The target is a UPF0033 domain-containing protein from Gammaproteobacteria.

Target sequence: MECDIELDATGLLCPEPVMLLHEKMPDMESGAVLKVRATDPSTTRDIPQFCRFLGHTLLEQHEEDKAFIYFIQKA

Starting nanobody, numbered sequentially along the chain: QVQLQESGGGLVQAGGSLRLSCAASGNIHSITGMGWYRQAPGKEREFVAGILLGLPLYADSVKGRFTISRDNAKNTVYLQMNSLKPEDTAVYYCAAELPHSDDLYWGQGTQVTVSS

Here is the predicted structure of the unmutated complex.
Amino acid sequence: MECDIELDATGLLCPEPVMLLHEKMPDMESGAVLKVRATDPSTTRDIPQFCRFLGHTLLEQHEEDKAFIYFIQKA
Amino acid sequence: QVQLQESGGGLVQAGGSLRLSCAASGNIHSITGMGWYRQAPGKEREFVAGILLGLPLYADSVKGRFTISRDNAKNTVYLQMNSLKPEDTAVYYCAAELPHSDDLYWGQGTQVTVSS
């Protein structure tokens, strides 16, 4: 899936990946797609929760090379 | 089932302050996030502030002026709104997130009007 911006959250632990998302996403235009790479398993719950709560769309979530990959469309 | 009751809205002059409250009742132990959205006439409902994973989160437009807090004993979140501007005029909705829900739970809304 294509994206407009990539974000490296590898090595970060709860709640730091969500903090990083919240710091970065205000810089994005509405409809832009962010690719997130994370290593903390808690992100499999936390990032979908963040998207629902903030009104963003989680387009895709999968695992790749011992990481968790998320594609998020900014509301 | 969760019920949300907002209070604290009203009319205030620009530069003034208001404090909103949202009390949760019902199946409150399932709530994973609580916060505030607002909707101005002719606009889409937008995120204002919330507490998620113990983190206070703010929309850029209110950062530094609004403060969210939570009283866990009362299952209530508060929104302290300082340095209010006319563009803050909206209906403010309390929102709650439950696990495995596709949507947020909403309160009935409370009107905030900021006059110039």

All structures and binding outcomes here are computed predictions, not measurements.

The binder's T32, in CDR1, hydrogen-bonds to the target's Q49, so what does T32V do? Computed binding goes up. V32 packs against Q49 instead, suggesting that a snug nonpolar contact serves better here than the hydrogen bond. This design becomes the parent sequence, the one that new changes are made in and compared with.

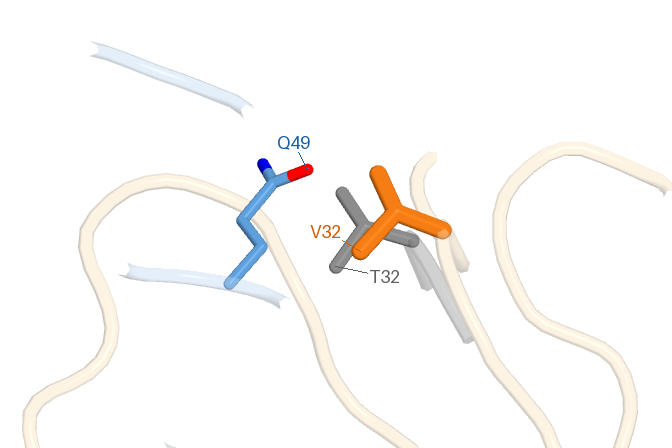
T32V beside target Q49, with the old side chain gray, the new one orange and target residues blue. Here and below, any dashes link polar atoms that lie close in one sampled model; only those that persist from model to model count as bonds in the text.

The binder's G35 and A95 graze target F53, its L53 rests on target V18 and D46, and its S101 makes a backbone hydrogen bond to target R52. How do G35A, L53E, A95P and S101D fare together? The design is a much poorer predicted binder. A35 reaches F53, but P95 and D101 make no lasting contact. E53 forms a salt bridge with target R45, yet sits near the like-charged D46, which may offset the gain.

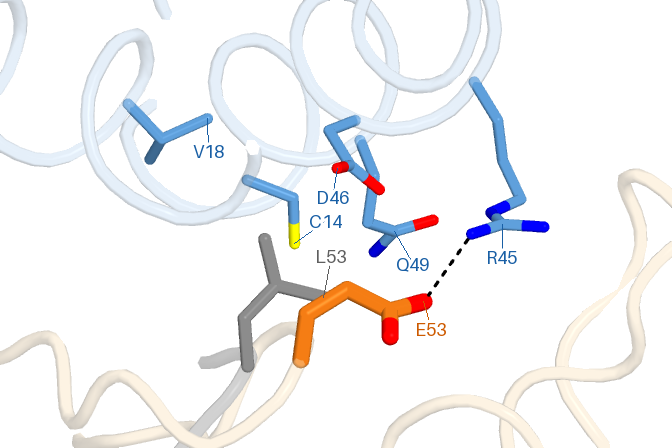
L53E with target C14, V18, R45, D46 and Q49.

In CDR2, L55 lies against the target's P15, V18 and M19, L57 against its H22 and F50, and Y58 makes a backbone hydrogen bond to H22. What follows from L55I, L57H and Y58H? The modelled interaction gets far weaker. H57 hydrogen-bonds to H22 but leaves F50, I55 leaves P15 and V18, and H58 loses touch with the target. A new polar bond seems poor compensation for the lost hydrophobic packing.

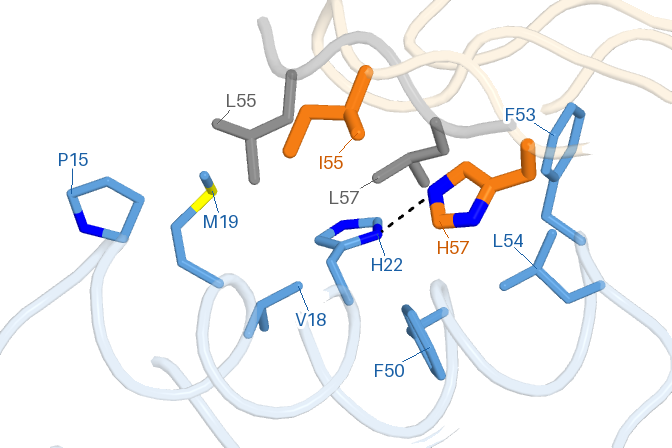
L57H and L55I with target P15, V18, M19, H22 and F50.

The binder's G50, in CDR2, only brushes target F53, so what is the effect of G50Y? It is expected to reduce affinity sharply, and no reliable binding pose emerges. Glycine has no side chain, and a tyrosine ring probably fills space that F53 needs.

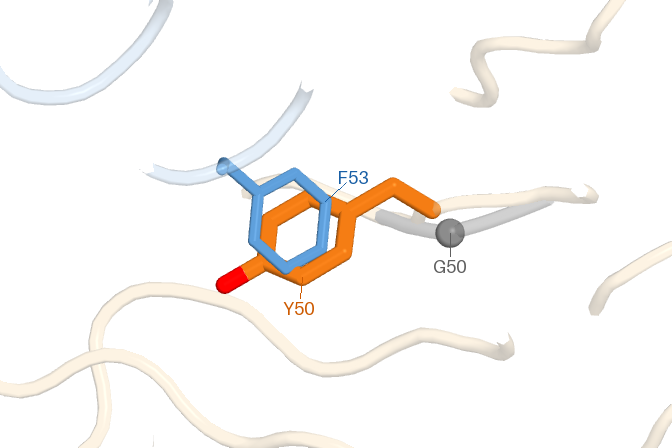
G50Y near target F53, overlaid on the parent's pose.

What about G35R, at a CDR1 glycine that also lies at the edge of target F53? Computed binding goes down steeply. R35 packs on F53, but the binder's Y37 loses its hydrogen bond to that residue's backbone, and V32 and E97 come away from target Q49. The long, charged side chain appears to disturb the surrounding fit.

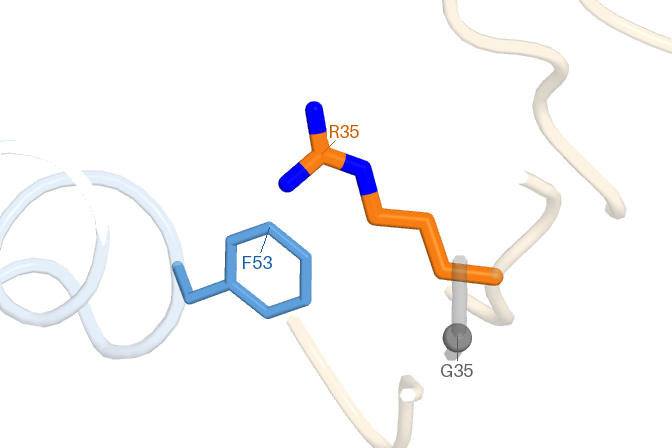
G35R beside target F53.

The binder's G35 and A95 skim target F53, L57 contacts target H22 and F50, and D103 grazes target R52. How does a design with G35P, L57F, A95F and D103E compare? It is computed to be highly unfavorable, with no dependable pose. Proline may distort the strand and the new rings may crowd the interface, but their effects cannot be separated.

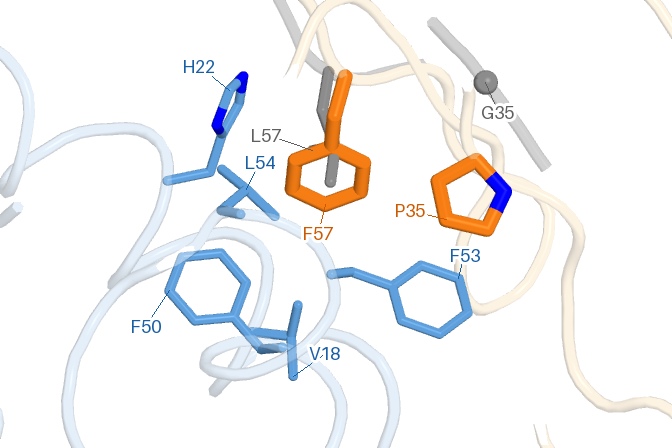
L57F and G35P with target V18, H22, F50, F53 and L54.

What happens with G50H, L57E, Y58D and D102G, where the binder's G50 borders target F53, L57 meets target H22 and F50, Y58 bonds to H22, and D102 brushes target R52? Predicted binding drops a long way, and the complex has no convincing arrangement. Histidine may crowd F53, while glutamate puts a charge where leucine covered a hydrophobic patch.

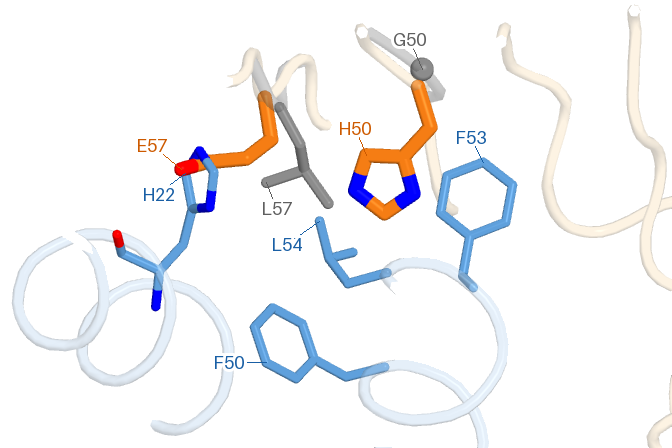
L57E and G50H near target H22, F50, F53 and L54, overlaid on the parent's pose.

The binder's L52 sits on the target's F50 and F53, while I51 and A95 lightly touch F53 and D103 lightly touches target R52. What do I51L, L52R, A95T and D103E do? They yield a far poorer predicted binder that has no settled pose. Burying arginine's charge against aromatic rings is a plausible cause, though it is not tested alone.

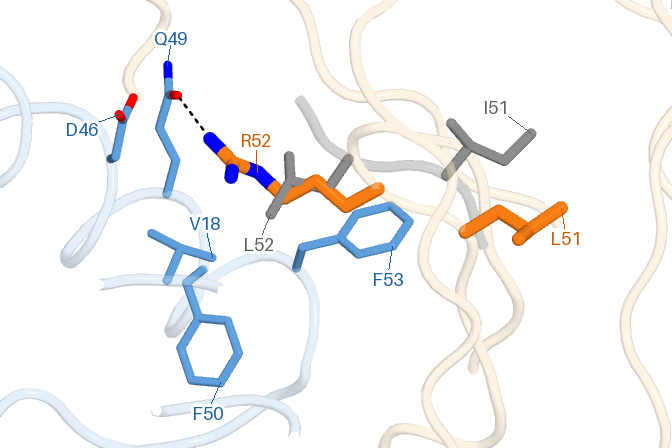
L52R and I51L with target V18, D46, Q49, F50 and F53.

The binder's G33 skirts target F53, L52 packs against target F50 and F53, and Y58 has its backbone bond to target H22. Where do G33F, L52V and Y58A lead? The modelled interaction gets much weaker, leaving no trustworthy pose. Phenylalanine may be too large for its spot, and valine too short to reach what leucine did.

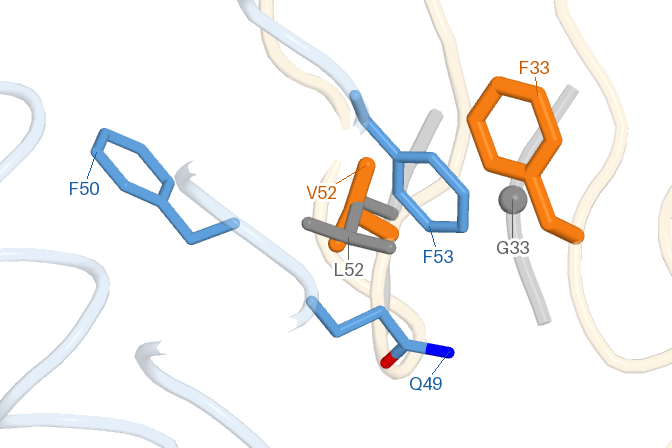
L52V and G33F with target Q49, F50 and F53.

With the binder's V32 on target Q49, G33 just reaching target F53, and L52 on target F50 and F53, how do V32Q, G33D and L52I fare? They are expected to reduce affinity greatly. Q32 hardly meets Q49, I52 loses F50, and D33 presses a charge against the F53 ring. The binder's E97 and L104 also slip off target R52. Both polarity and altered shape may contribute.

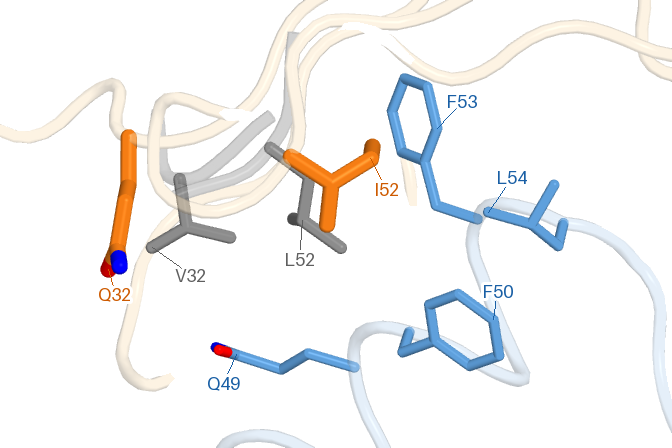
L52I and V32Q with target Q49, F50, F53 and L54.

What comes of V32I, G50Y and A95S, given that the binder's V32 packs on target Q49 and its G50 and A95 graze target F53? Computed binding falls heavily, and no reliable pose is found. G50Y does this by itself, so the design says little about the other changes.

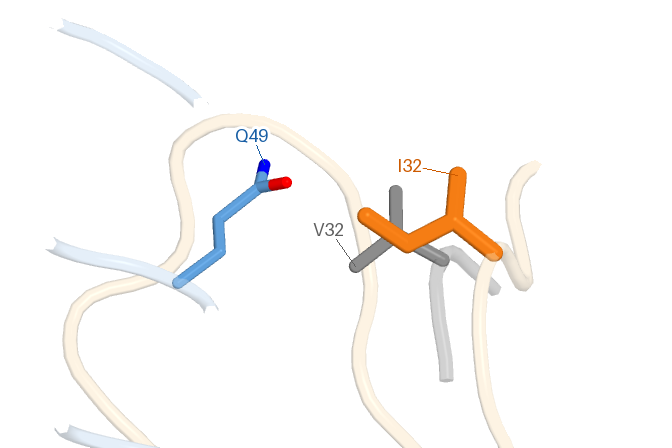
V32I near target Q49, overlaid on the parent's pose.

The binder's G33 brushes target F53, and in CDR3, P99 has no lasting contact while D102 brushes target R52. What is the result of G33A, P99E and D102E? This design is a better predicted binder. A33 packs against F53, and the binder's Y37 gains a hydrogen bond to the backbone of target L54. E99 stays clear of the target and E102 still only grazes R52. A methyl group filling a small gap is an appealing explanation, though unproven. All three changes join the parent sequence.

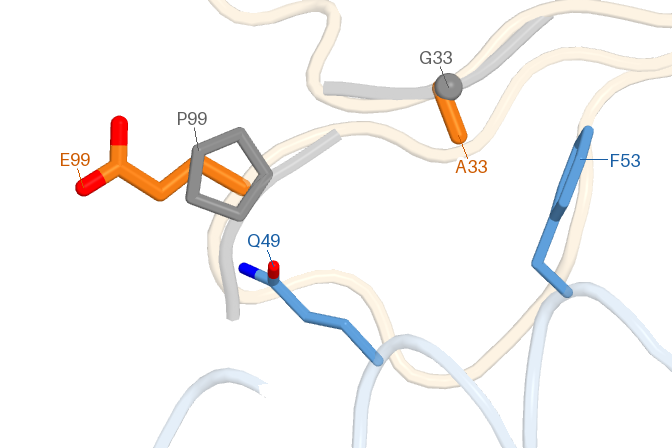
G33A and P99E with target Q49 and F53.

Now the binder's A33 rests on target F53, its L53 on target P15, V18 and D46, and its L104 on target R52 and F53. How do A33F, L53A and L104N compare? The combination is computed to be strongly unfavorable. The pose shifts, and Y37 loses its bonds to the backbone of target F53 and L54. F33 still meets F53, A53 makes only faint contact, and N104 has no steady partner. The bulky ring may push the binder out of place.

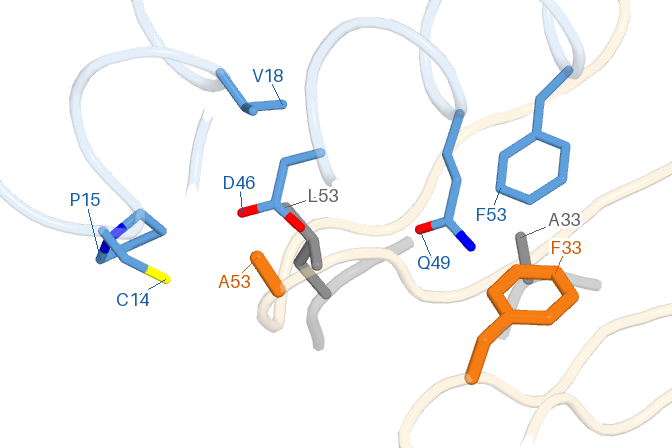
L53A and A33F with target C14, P15, V18, D46, Q49 and F53.

The binder's E97 packs on target Q49, R52 and F53 and forms a salt bridge with R52. Its L55 touches target M19, S101 makes a backbone bond to R52, and L104 lies on R52 and F53. What do L55E, E97F, S101F and L104D bring? Computed binding goes down. E55 keeps M19 and F101 spreads over Q49, R52 and F53, but F97 retains only F53 and D104 scarcely reaches R52. Replacing leucines with acids may cost more than the added packing returns.

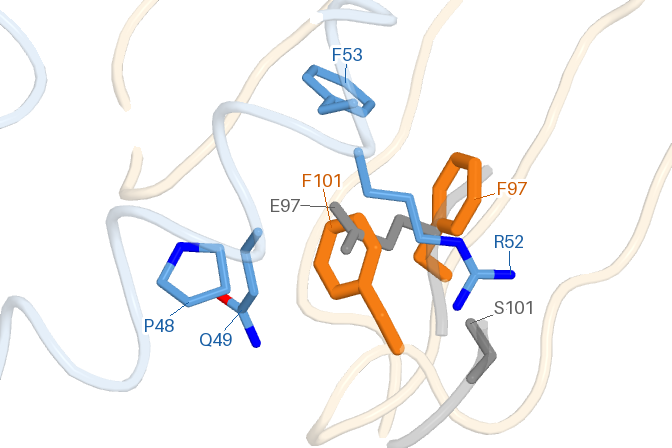
E97F and S101F with target P48, Q49, R52 and F53.

The binder's I28 has no steady contact, L53 covers target P15, V18 and D46, E97 has its packing and salt bridge around target R52, and S101 bonds to R52. What happens with I28V, L53G, E97L and S101E? The modelled interaction gets stronger. L97 packs on target Q49, R52 and F53 without the salt bridge, and E102 now settles against R52. V28 and G53 make no lasting contact, and E101 only skims R52. Leucine may suit the surface beside F53 while E102 serves the charge, but no single change can be credited. All four enter the parent sequence.

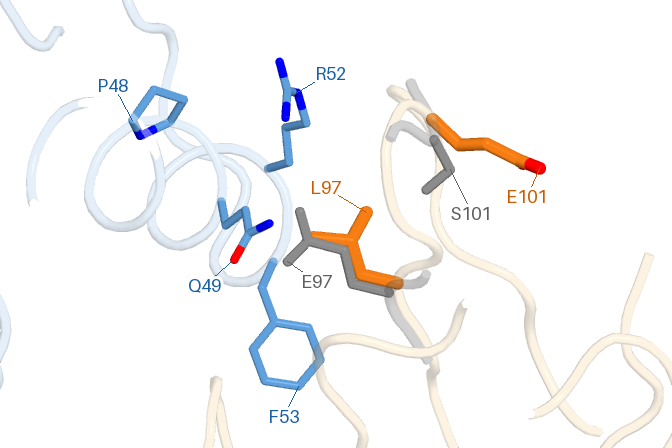
E97L and S101E with target P48, Q49, R52 and F53.

The binder's G50 borders target F53, L52 lies on target Q49 and F50, and E102 forms a salt bridge with target R52. How do G50T, L52M and E102S fare? The design is a poorer predicted binder. M52 keeps leucine's partners and T50 packs on F53, but L97 loses that ring and S102 cannot form the salt bridge. Crowding and the missing charge are both plausible causes.

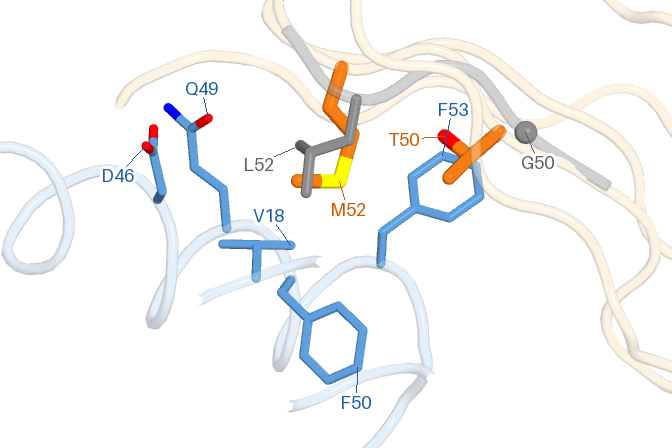
L52M and G50T with target V18, D46, Q49, F50 and F53.

What does A95Y do, at the base of CDR3 where alanine just touches target F53? It is expected to reduce affinity. Y95 packs on F53 and hydrogen-bonds to its backbone, but the binder's Y37 loses its own bond there, F47 comes off the ring, and E102 loses its salt bridge to target R52. The tyrosine seems to displace existing contacts as it makes new ones.

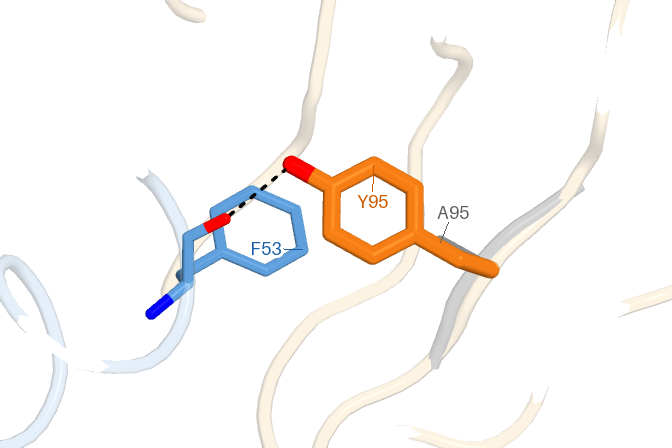
A95Y beside target F53.

The binder's G50 grazes target F53 and L104 packs on it, Y58 bonds to target H22, and E102 pairs with target R52. What follows from G50D, Y58F, E102S and L104M? Computed binding goes down sharply, with no credible pose. A charge in the tight space by F53 and the removal of R52's salt-bridge partner could each contribute.

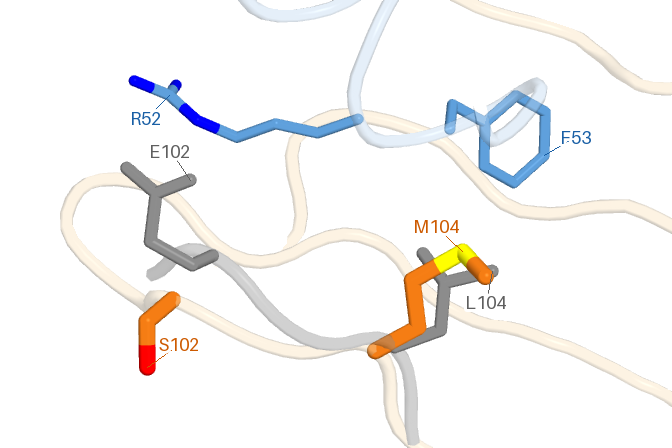
L104M and E102S near target R52 and F53, overlaid on the parent's pose.

The best design overall carries I28V, T32V, G33A, L53G, E97L, P99E, S101E and D102E. It is a far better predicted binder than the start, and its interface is modelled with confidence.

Final sequence: QVQLQESGGGLVQAGGSLRLSCAASGNVHSIVAMGWYRQAPGKEREFVAGILGGLPLYADSVKGRFTISRDNAKNTVYLQMNSLKPEDTAVYYCAALLEHEEDLYWGQGTQVTVSS

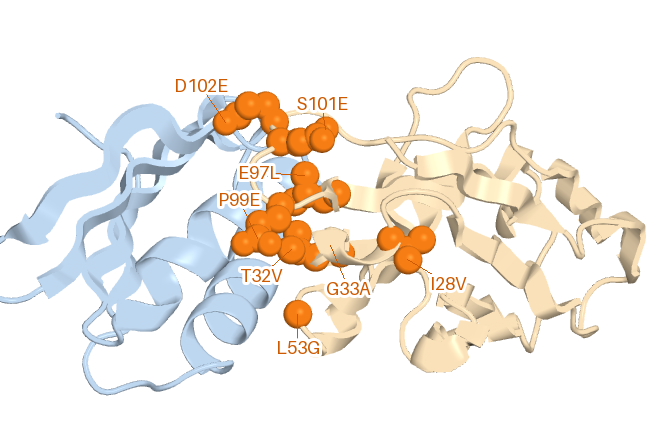
The final complex, with the target pale blue, the binder pale orange and the side chains that differ from the start as orange spheres.

The predictions favor a close, largely nonpolar fit around the target's helical F53. The binder's A33, F47, L97 and L104 surround that ring, and Y37 hydrogen-bonds to its backbone. Valine at binder position 32 suits target Q49. The binder's L52, L55 and L57 cover the patch formed by target P15, V18, M19, H22 and F50, supported by Y58's backbone bond to H22 and D60's contact with target P26. Glutamate at binder position 102 complements target R52, whereas the leucine at binder position 53 and the salt bridge from position 97 appear dispensable.

The predictions also favor keeping glycine at binder positions 35 and 50 and alanine at 33 and 95, avoiding bulk or charge there. Every design that replaces L52, L55, L57, Y58 or L104 is a poorer predicted binder, although those changes always come with others. Extra contact with target F53 looks useful only when it leaves the neighboring contacts largely intact.